# Mutating an antibody against a putative Se/S carrier protein

The target was the putative Se/S carrier protein-like domain-containing protein from Eubacteriales.

Target sequence: MDYGVITFTSTYGAIYAQKVLRGVADVLTMPVLREISLGCGIAVRFQPEDLDAVRAALAASTLKPGEYAFYGVTGSGGALRAERLP

Starting antibody Fv: VH: QITLKESGPTLVKPTQTLTLTCTFSGFSLDTVGIDVSWIRQPPGKALEWLASIDYNGNEDNNPSLKSRLTVTKDTSKNQVVLTMTNMDPVDTATYYCARTEISEESYIPFDIWGQGTLVTVSS VL: DIQMTQSPSSLSTSVGDRVTITCRASQDIIDVLAWYQQKPGKAPKLLIYAANNLQSGVASRFSGSGSGTDFTFTISSLQPEDVATYFCQQGLSRVLTFGQGTKLEIK

Structure prediction before any mutation:
């Protein structure tokens, strides 16, 4: 994947997750990709090498497993692909 | 009962460094999702956010003032300290500290404010 | 930075009137908008968070609506104690910004 994306069921979950991830990984806030089409309007982007650290940090937080989801993104523009990660 | 109170000098000369302390009770800064922020208001003007410090000690600063601001916390003393260098008469304002509460279910910004302290910068 | 533009800058109306104040964000802030009331010589008081949620202990005549970039604050029936300056504030970005304020007076 070229980068990872985390989606959230609520805006507050997204803002809270950014605070949890501070110091764990360099993350960016972005609009939810049209290819994913679920959750609130905010997603969190992270580098592929940070996937394990980001998973561990969110799992240790008060966010519940059903409140966020991971996607791997490849390509851009019309060739953009987003696939749910386990 | 949750309270915050600002303390420090009320008169500062130009070029001096301002140090303000926010003393709080009824909550802990080690609680995930609790931020303390500094906001100022020049007389008769709008509120301006200065800086925030989170439960991990990470700070965010207003980019227009970033080189002049430092925020630190001492959780054992229930204190957050603002330091602002190179004061100028345009920095004359009432300075507030305020709390924000963030959880996975809610974001309640500046839900509790201190009473504020007027700082005058004058020679 | 996300700029917040309030309208009007001042407003004078009668007790019992419906009051409407608007706030526009320079970019999409979803619903991460708060409204504060500030009486002369006092600290601001949070009234509404997340665009439309009434803070505990706040009178039900206050309400908020909107999403995206356009937000509205309403007082359904103005009371004498509502004379104040009102501010909106966005909290989506790490750089927090306030509107310029709306000064509300009674005729």
């Amino acid at each position: 994947m070229d980068y990872g994306v985390i989606t959230f069921t609520s805006t507050y979950g997204a803002i809270y997750a950014q605070k949890v991830l501070r110091g764990v990984a360099d993350v960016l806030t972005m609009p939810v990709l049209r290819e994913i089409s679920l959750g609130c309007g905010i997603a969190v982007r992270f580098q592929p090498e940070d996937l394990d650290a980001v998973r561990a940090a969110l799992a240790a937080s008060t966010l519940k497993p059903g409140e966020y989801a991971f996607y791997g993104v490849t390509g851009s523009g019309g060739a953009l692909r987003a696939e749910r990660l386990p | 009962q949750i309270t915050l109170k600002e303390s420090g000098p009320t008169l500062v000369k130009p070029t001096q460094t301002l140090t303000l302390t926010c003393t709080f009770s009824g909550f802990s800064l080690d609680t995930v999702g609790i931020d303390v922020s500094w906001i100022r208001q020049p007389p008769g003007k709008a509120l301006e956010w200065l800086a925030s410090i989170d439960y991990n000690g990470n700070e965010d600063n207003n980019p227009s003032l970033k080189s002049r601001l430092t925020v630190t916390k001492d959780t054992s003393k229930n204190q957050v300290v603002l330091t602002m260098t190179n004061m100028d008469p345009v920095d004359t304002a009432t300075y507030y500290c305020a709390r924000t509460e963030i959880s996975e279910e809610s974001y309640i910004p500046f839900d509790i404010w201190g009473q504020g302290t007027l700082v005058t910068v004058s020679s | 930075d996300i700029q917040m533009t309030q309208s009007p800058s001042s407003l004078s109306t009668s007790v019992g009137d419906r009051v409407t104040i608007t706030c526009r964000a320079s970019q999409d802030i979803i619903d991460v908008l708060a409204w504060y009331q500030q009486k002369p010589g006092k600290a601001p008081k949070l009234l509404i968070y997340a665009a439309n949620n009434l803070q505990s202990g706040v009178a039900s005549r206050f309400s908020g609506s909107g999403s995206g970039t356009d937000f509205t604050f309403t007082i359904s029936s103005l009371q004498p104690e509502d004379v104040a300056t009102y501010f909106c504030q966005q909290g989506l970005s790490r750089v927090l910004t306030f509107g310029q304020g709306t000064k509300l007076e009674i005729k």

Every structure and binding outcome here came from prediction, not measurement.

## The heavy-chain loops and the target helix

The first mutant, H:I102P/H:S106A, loosened the antibody's predicted hold on the target. (H: and L: mark heavy and light chains, target residues have no prefix, and each chain is numbered sequentially.) H:Ile102 had rested against Ile15, Tyr16 and Lys19 on the target helix, while H:Ser106 only grazed Tyr12. The mutant could not be placed reliably. Proline may have distorted CDR-H3, but neither mutation was tested alone.

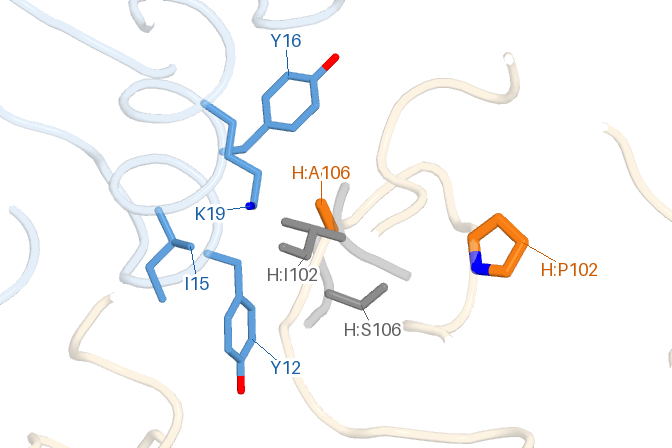
H:I102P/H:S106A overlaid on the earlier pose, with old side chains gray, new ones orange, and target residues Tyr12, Ile15, Tyr16 and Lys19 blue. In every panel, a dashed line is a polar contact in that particular model; the text follows the consensus of the predictions, so the two can differ.

In predicted binding, H:Y107W/L:R94W was neither a gain nor a loss, so the starting design remained the baseline. H:Trp107 leaned on Ile15 as the tyrosine had. L:Trp94 removed a positive charge from beside Arg22, but only brushed Gln18, and H:Asn58 lost its contact with Arg22. Reduced repulsion and lost packing may have cancelled out.

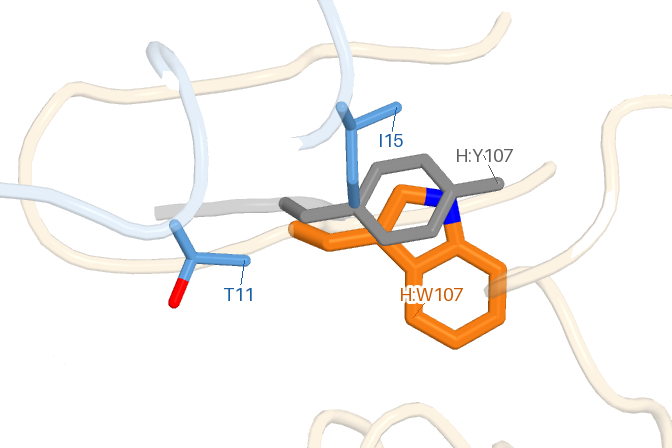
H:Y107W near Thr11 and Ile15, with the old binder overlaid on the new pose.

H:N58P/H:Y107F was predicted to be a worse binder and was dropped. The original residues had contacted Arg22 and Ile15, respectively, and no dependable pose emerged for the mutant. Either a constrained CDR-H2 backbone or the missing tyrosine hydroxyl could have been responsible.

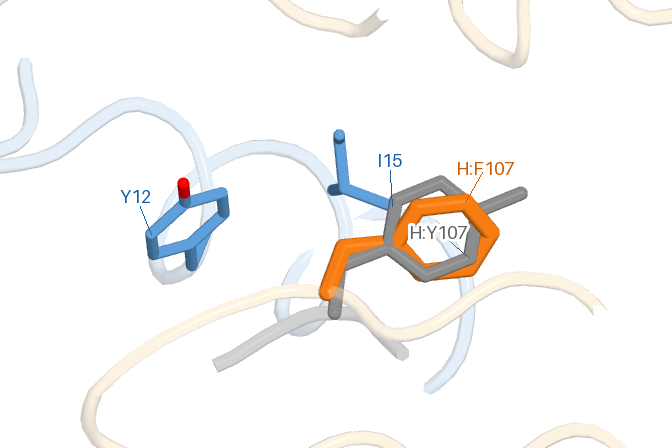
H:Y107F overlaid on the earlier pose, near Tyr12 and Ile15.

## Around Lys19, Arg22 and Ile42

For H:Y55W/L:I30Y, predicted affinity rose sharply, and this mutant became the baseline. H:Tyr55 had hardly reached Lys19 and Val20, whereas the larger tryptophan settled against Lys19, whose long hydrocarbon stem can accommodate an aromatic face. L:Tyr30 kept the isoleucine's contacts with Gly41 and Ile42 and added a hydrogen bond to the Gly41 backbone. Either change, or both, could have driven the gain.

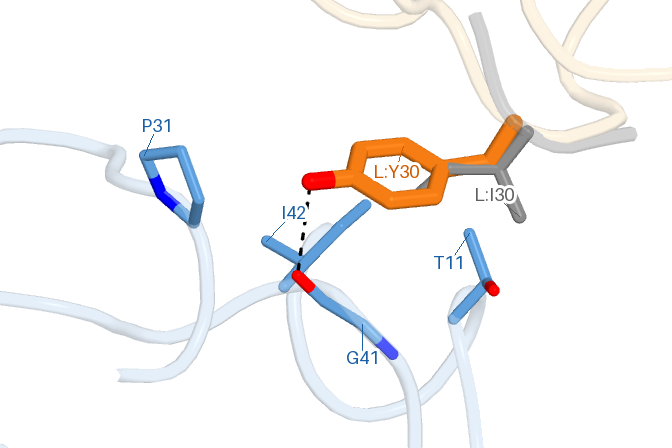
L:I30Y beside Thr11, Pro31, Gly41 and Ile42.

With H:S106K/L:R94E, expected affinity held steady, and the baseline was kept. H:Lys106 skimmed Tyr12 just as serine had. A glutamate near Arg22 might seem an obvious salt bridge partner, but L:Glu94 formed no such pair and merely grazed Gln18.

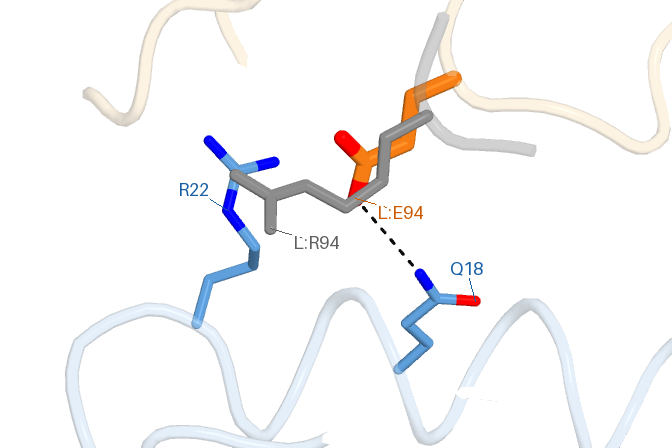
L:R94E with Gln18 and Arg22.

H:D60S/L:L92V made the modelled hold far looser and was discarded. H:Asp60 had formed a salt bridge with Arg22, while L:Leu92 made only slight contact with Ile42 in this baseline. Losing the charge pair seemed the likelier cause, although there was no reliable pose to inspect.

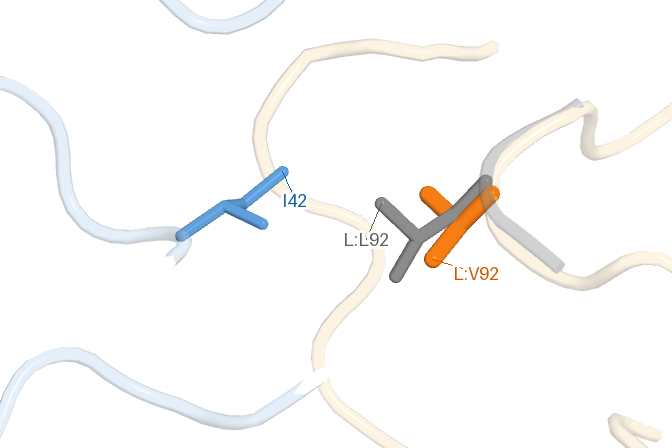
L:L92V overlaid on the earlier pose, next to Ile42.

In computed binding, H:V32F/H:E59Y was a step backward and was not kept. H:Val32 had fitted against Tyr16, but the bulkier phenylalanine scarcely met it, suggesting that a ring suited this spot poorly. Position H:59 kept its hydrogen bond to Arg22, which used the antibody's backbone and so did not need the glutamate side chain.

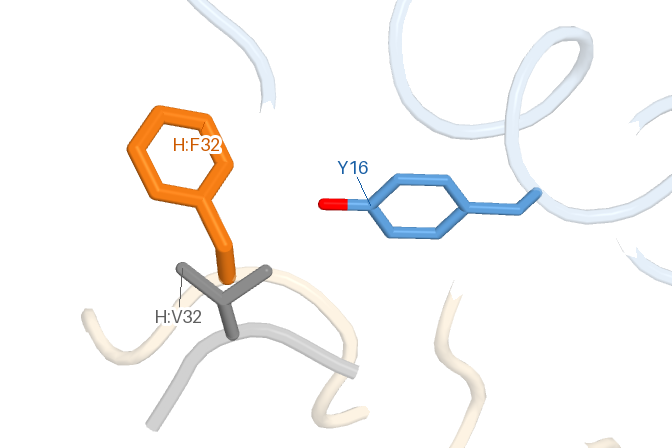
H:V32F beside Tyr16.

L:Y30V/L:R94W was predicted to be roughly neutral, leaving the baseline in place. L:Val30 retained Ile42 but lost both the packing and the hydrogen bond at Gly41. Meanwhile, L:Trp94 lay against Arg22 without repelling it, and L:Asp28 and L:Leu92 reached Pro31 and Thr29. These gains may have offset the loss, or the Gly41 bond may have mattered little.

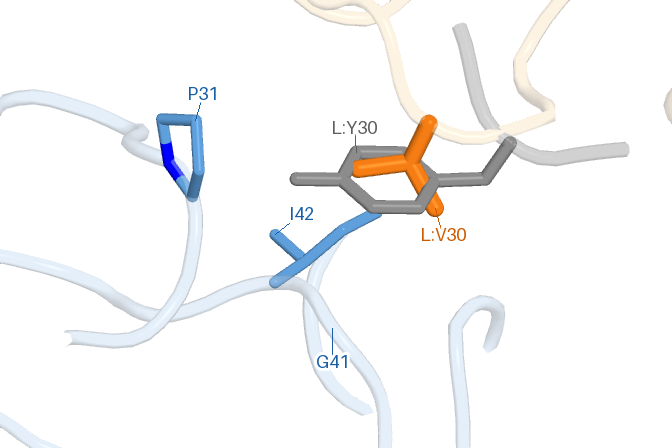
L:Y30V with Pro31, Gly41 and Ile42.

## CDR-H2 and the Arg22 loop

For H:N58F/H:I102M, predicted affinity rose, and both mutations were carried forward. H:Phe58 covered Gly23 as well as Arg22, plausibly because a ring offers more surface than asparagine and pairs well with arginine's flat, charged tip. H:Met102 kept only Lys19 of the isoleucine's helix partners. Elsewhere, H:Asp60 gained a salt bridge to Lys19 and L:Asp31 a hydrogen bond to Tyr12, so some of the benefit may have been indirect.

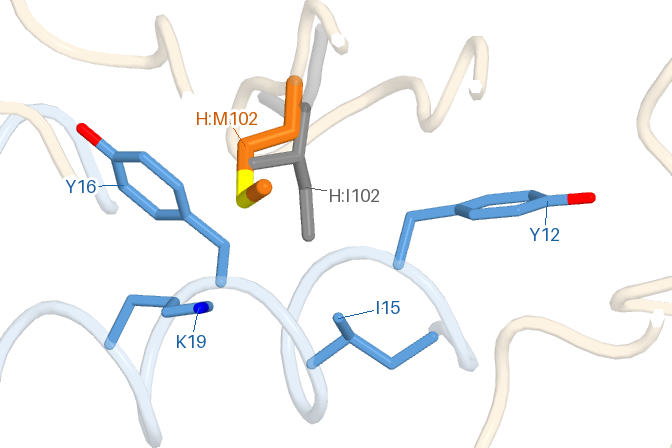
H:I102M with Tyr12, Ile15, Tyr16 and Lys19.

Adding H:F58Y/H:S103V raised the expected affinity and set a new baseline. The mutated residues' own contacts did not explain why: H:Tyr58 stayed on Arg22 but left Gly23, and H:Val103 only brushed Tyr12. A resettling of CDR-H3 may have helped, since H:Met102 now reached Tyr12 and Tyr16, and H:Glu105 met Tyr12. Against that, H:Glu104 lost contacts with Gly13 and Tyr16, and the H:Asp60 bridge to Lys19 disappeared.

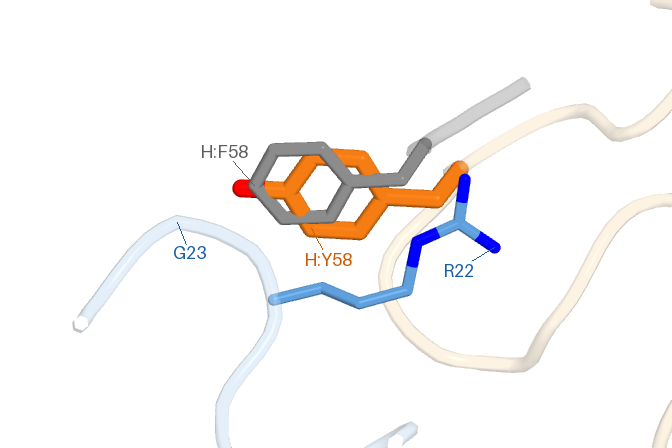
H:F58Y beside Arg22 and Gly23.

H:Y58K/H:D60S greatly loosened the predicted hold and was rejected. It removed both the ring and the negative charge that had engaged Arg22, and introduced a positive charge. The antibody adopted a different pose, with H:Lys58 against Thr9 and H:Ser60 lacking a stable partner. Both mutants containing H:D60S had now fared very poorly, pointing to the salt bridge without isolating it.

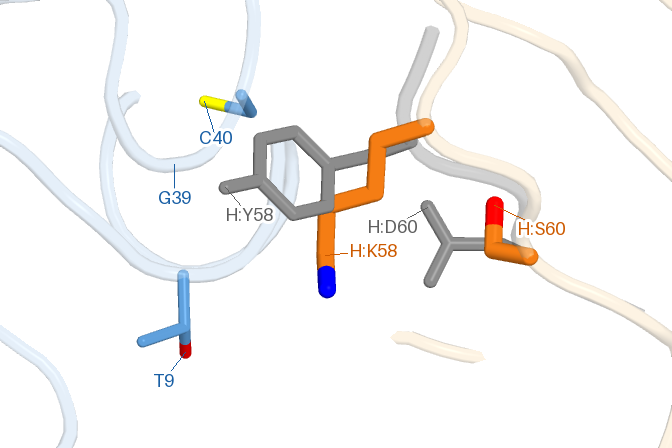
H:Y58K/H:D60S near Thr9, Gly39 and Cys40, with the old binder overlaid on the new pose.

## CDR-L1 and the helix face

In predicted binding, H:Y107M/L:Y30F was a large step backward, and the baseline stood. H:Tyr107 had spanned Tyr12 and Ile15, but methionine kept only Ile15. L:Phe30 preserved the packing at Gly41 and Ile42, where the baseline tyrosine no longer showed its earlier hydrogen bond. The lost aromatic contact with Tyr12 was therefore the more visible suspect, though the hydroxyl could still have mattered.

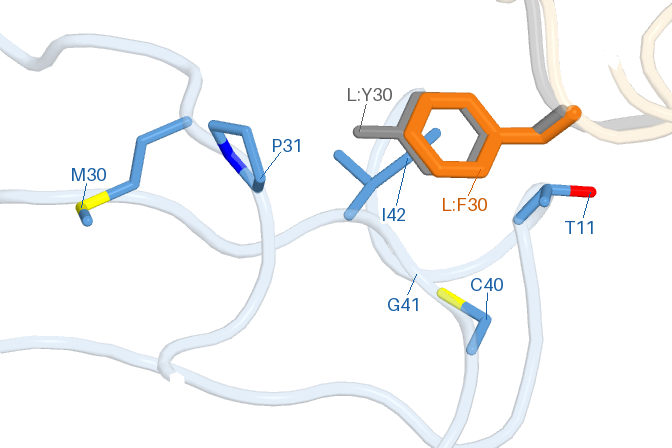
L:Y30F among Thr11, Pro31, Gly41 and Ile42.

H:S106E/L:Y30K was computed to be a far worse binder and was set aside. L:Lys30 contacted Thr11 and Ile42 but left Gly41, while L:Asp31 lost its grip on Thr11 and H:Tyr107 came off Ile15. New hydrogen bonds, a backbone one between H:Glu106 and Tyr12 and another between H:Glu105 and Thr9, apparently could not compensate.

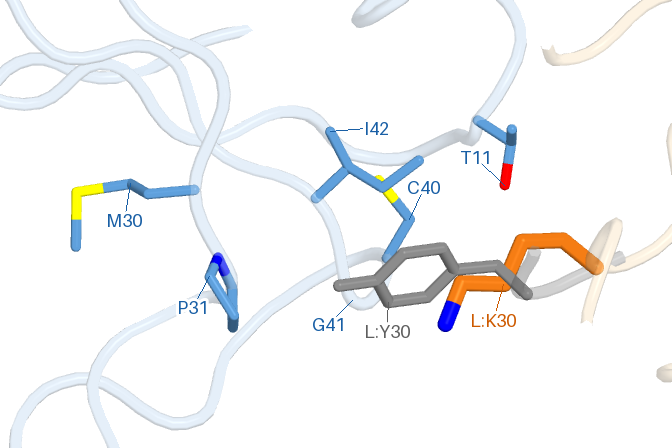
L:Y30K among Thr11, Pro31, Gly41 and Ile42.

For H:M102F/L:Y30S, modelled affinity fell steeply, so neither mutation was retained. H:Phe102 kept all of methionine's partners and added Ile15. The small L:Ser30 lost Gly41, however, and L:Asp31 no longer nestled against Thr11. Weaker CDR-L1 packing or strain from the rigid ring at H:102 could have outweighed the added contact.

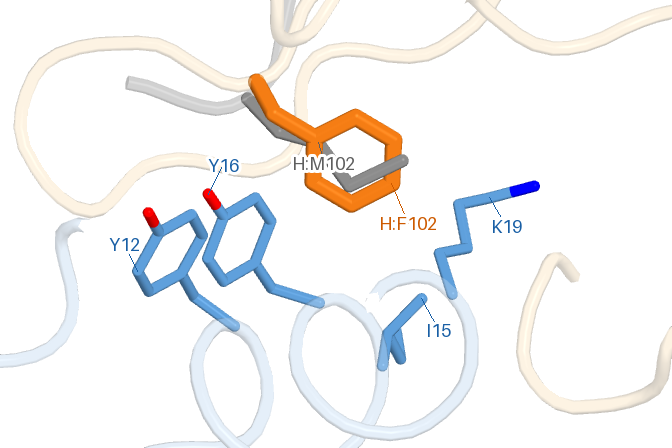
H:M102F with Tyr12, Ile15, Tyr16 and Lys19.

With H:W55D/H:M102I, expected affinity dropped far below the baseline, which stayed unchanged. H:Ile102 touched the same residues as methionine. H:Asp55 traded tryptophan's packing against Tyr16 and Lys19 for a salt bridge to Lys19, and H:Val32 also lost Tyr16. With Lys19 already paired to H:Asp35, another charge was probably a poor substitute for a broad nonpolar surface.

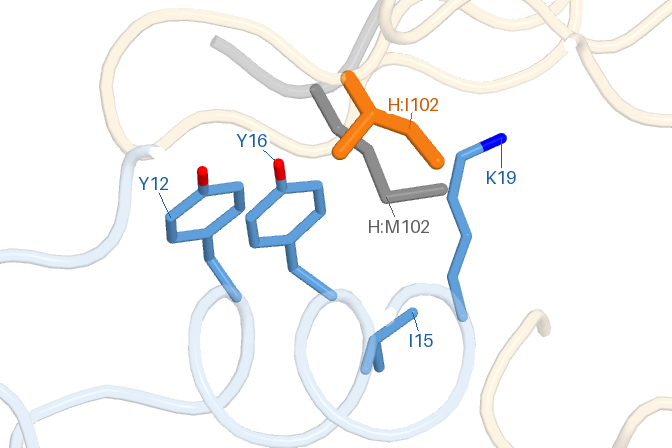
H:M102I with Tyr12, Ile15, Tyr16 and Lys19.

H:S106R/L:D31G loosened the predicted hold and was not adopted. H:Arg106 remained at the fringe of Tyr12. Glycine, having no side chain, gave up the hydrogen bond and packing that L:Asp31 had made with Thr11, a likely cost. H:Tyr107 also slipped off Tyr12, and H:Glu105 off Glu67.

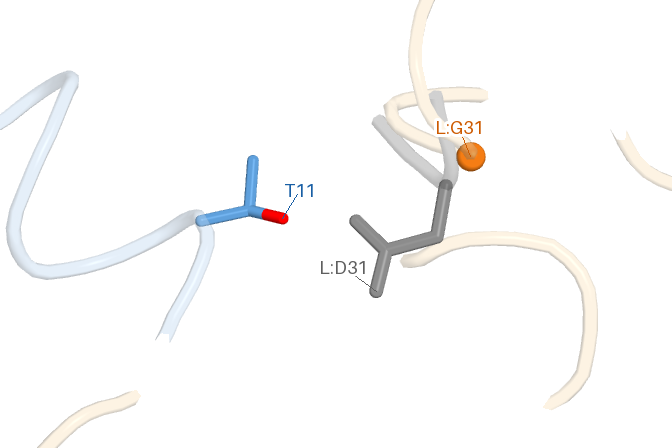
L:D31G beside Thr11.

## The whole interface

The best design combined H:Y55W/H:N58Y/H:I102M/H:S103V/L:I30Y. It had a confidently modelled interface and was predicted to bind far better than the starting antibody.

Final sequence: VH: QITLKESGPTLVKPTQTLTLTCTFSGFSLDTVGIDVSWIRQPPGKALEWLASIDWNGYEDNNPSLKSRLTVTKDTSKNQVVLTMTNMDPVDTATYYCARTEMVEESYIPFDIWGQGTLVTVSS VL: DIQMTQSPSSLSTSVGDRVTITCRASQDIYDVLAWYQQKPGKAPKLLIYAANNLQSGVASRFSGSGSGTDFTFTISSLQPEDVATYFCQQGLSRVLTFGQGTKLEIK

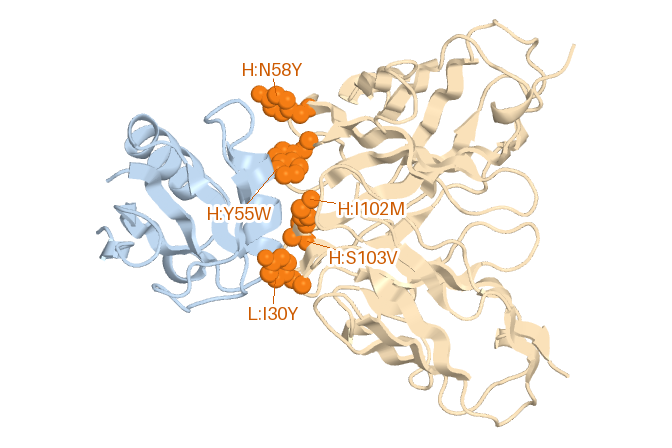
The final complex, with the target pale blue, the binder pale orange, and side chains that differ from the start as orange spheres.

The predictions favored aromatic and nonpolar cover along the target helix: tryptophan at H:55 against Tyr16 and Lys19, compact valine at H:32 against Tyr16, flexible methionine at H:102 across Tyr12, Tyr16 and Lys19, and tyrosine at H:107 over Tyr12 and Ile15. The target's positive charges were met by aspartates, H:Asp35 for Lys19 and H:Asp60 for Arg22, with an aromatic ring at H:58 also against Arg22. In the light chain, the favored arrangement was L:Asp31 bonded to Thr11 and L:Tyr30 against Gly41 and Ile42, although valine at L:30 was tolerated alongside L:R94W.

Because mutations came in pairs, the cautions are inferences. The predictions argued against proline at H:58 or H:102, removing H:Asp60 or L:Asp31, lysine or serine at L:30, and giving up the rings at H:55, H:58 or H:107, even when the exchange at H:55 created a salt bridge.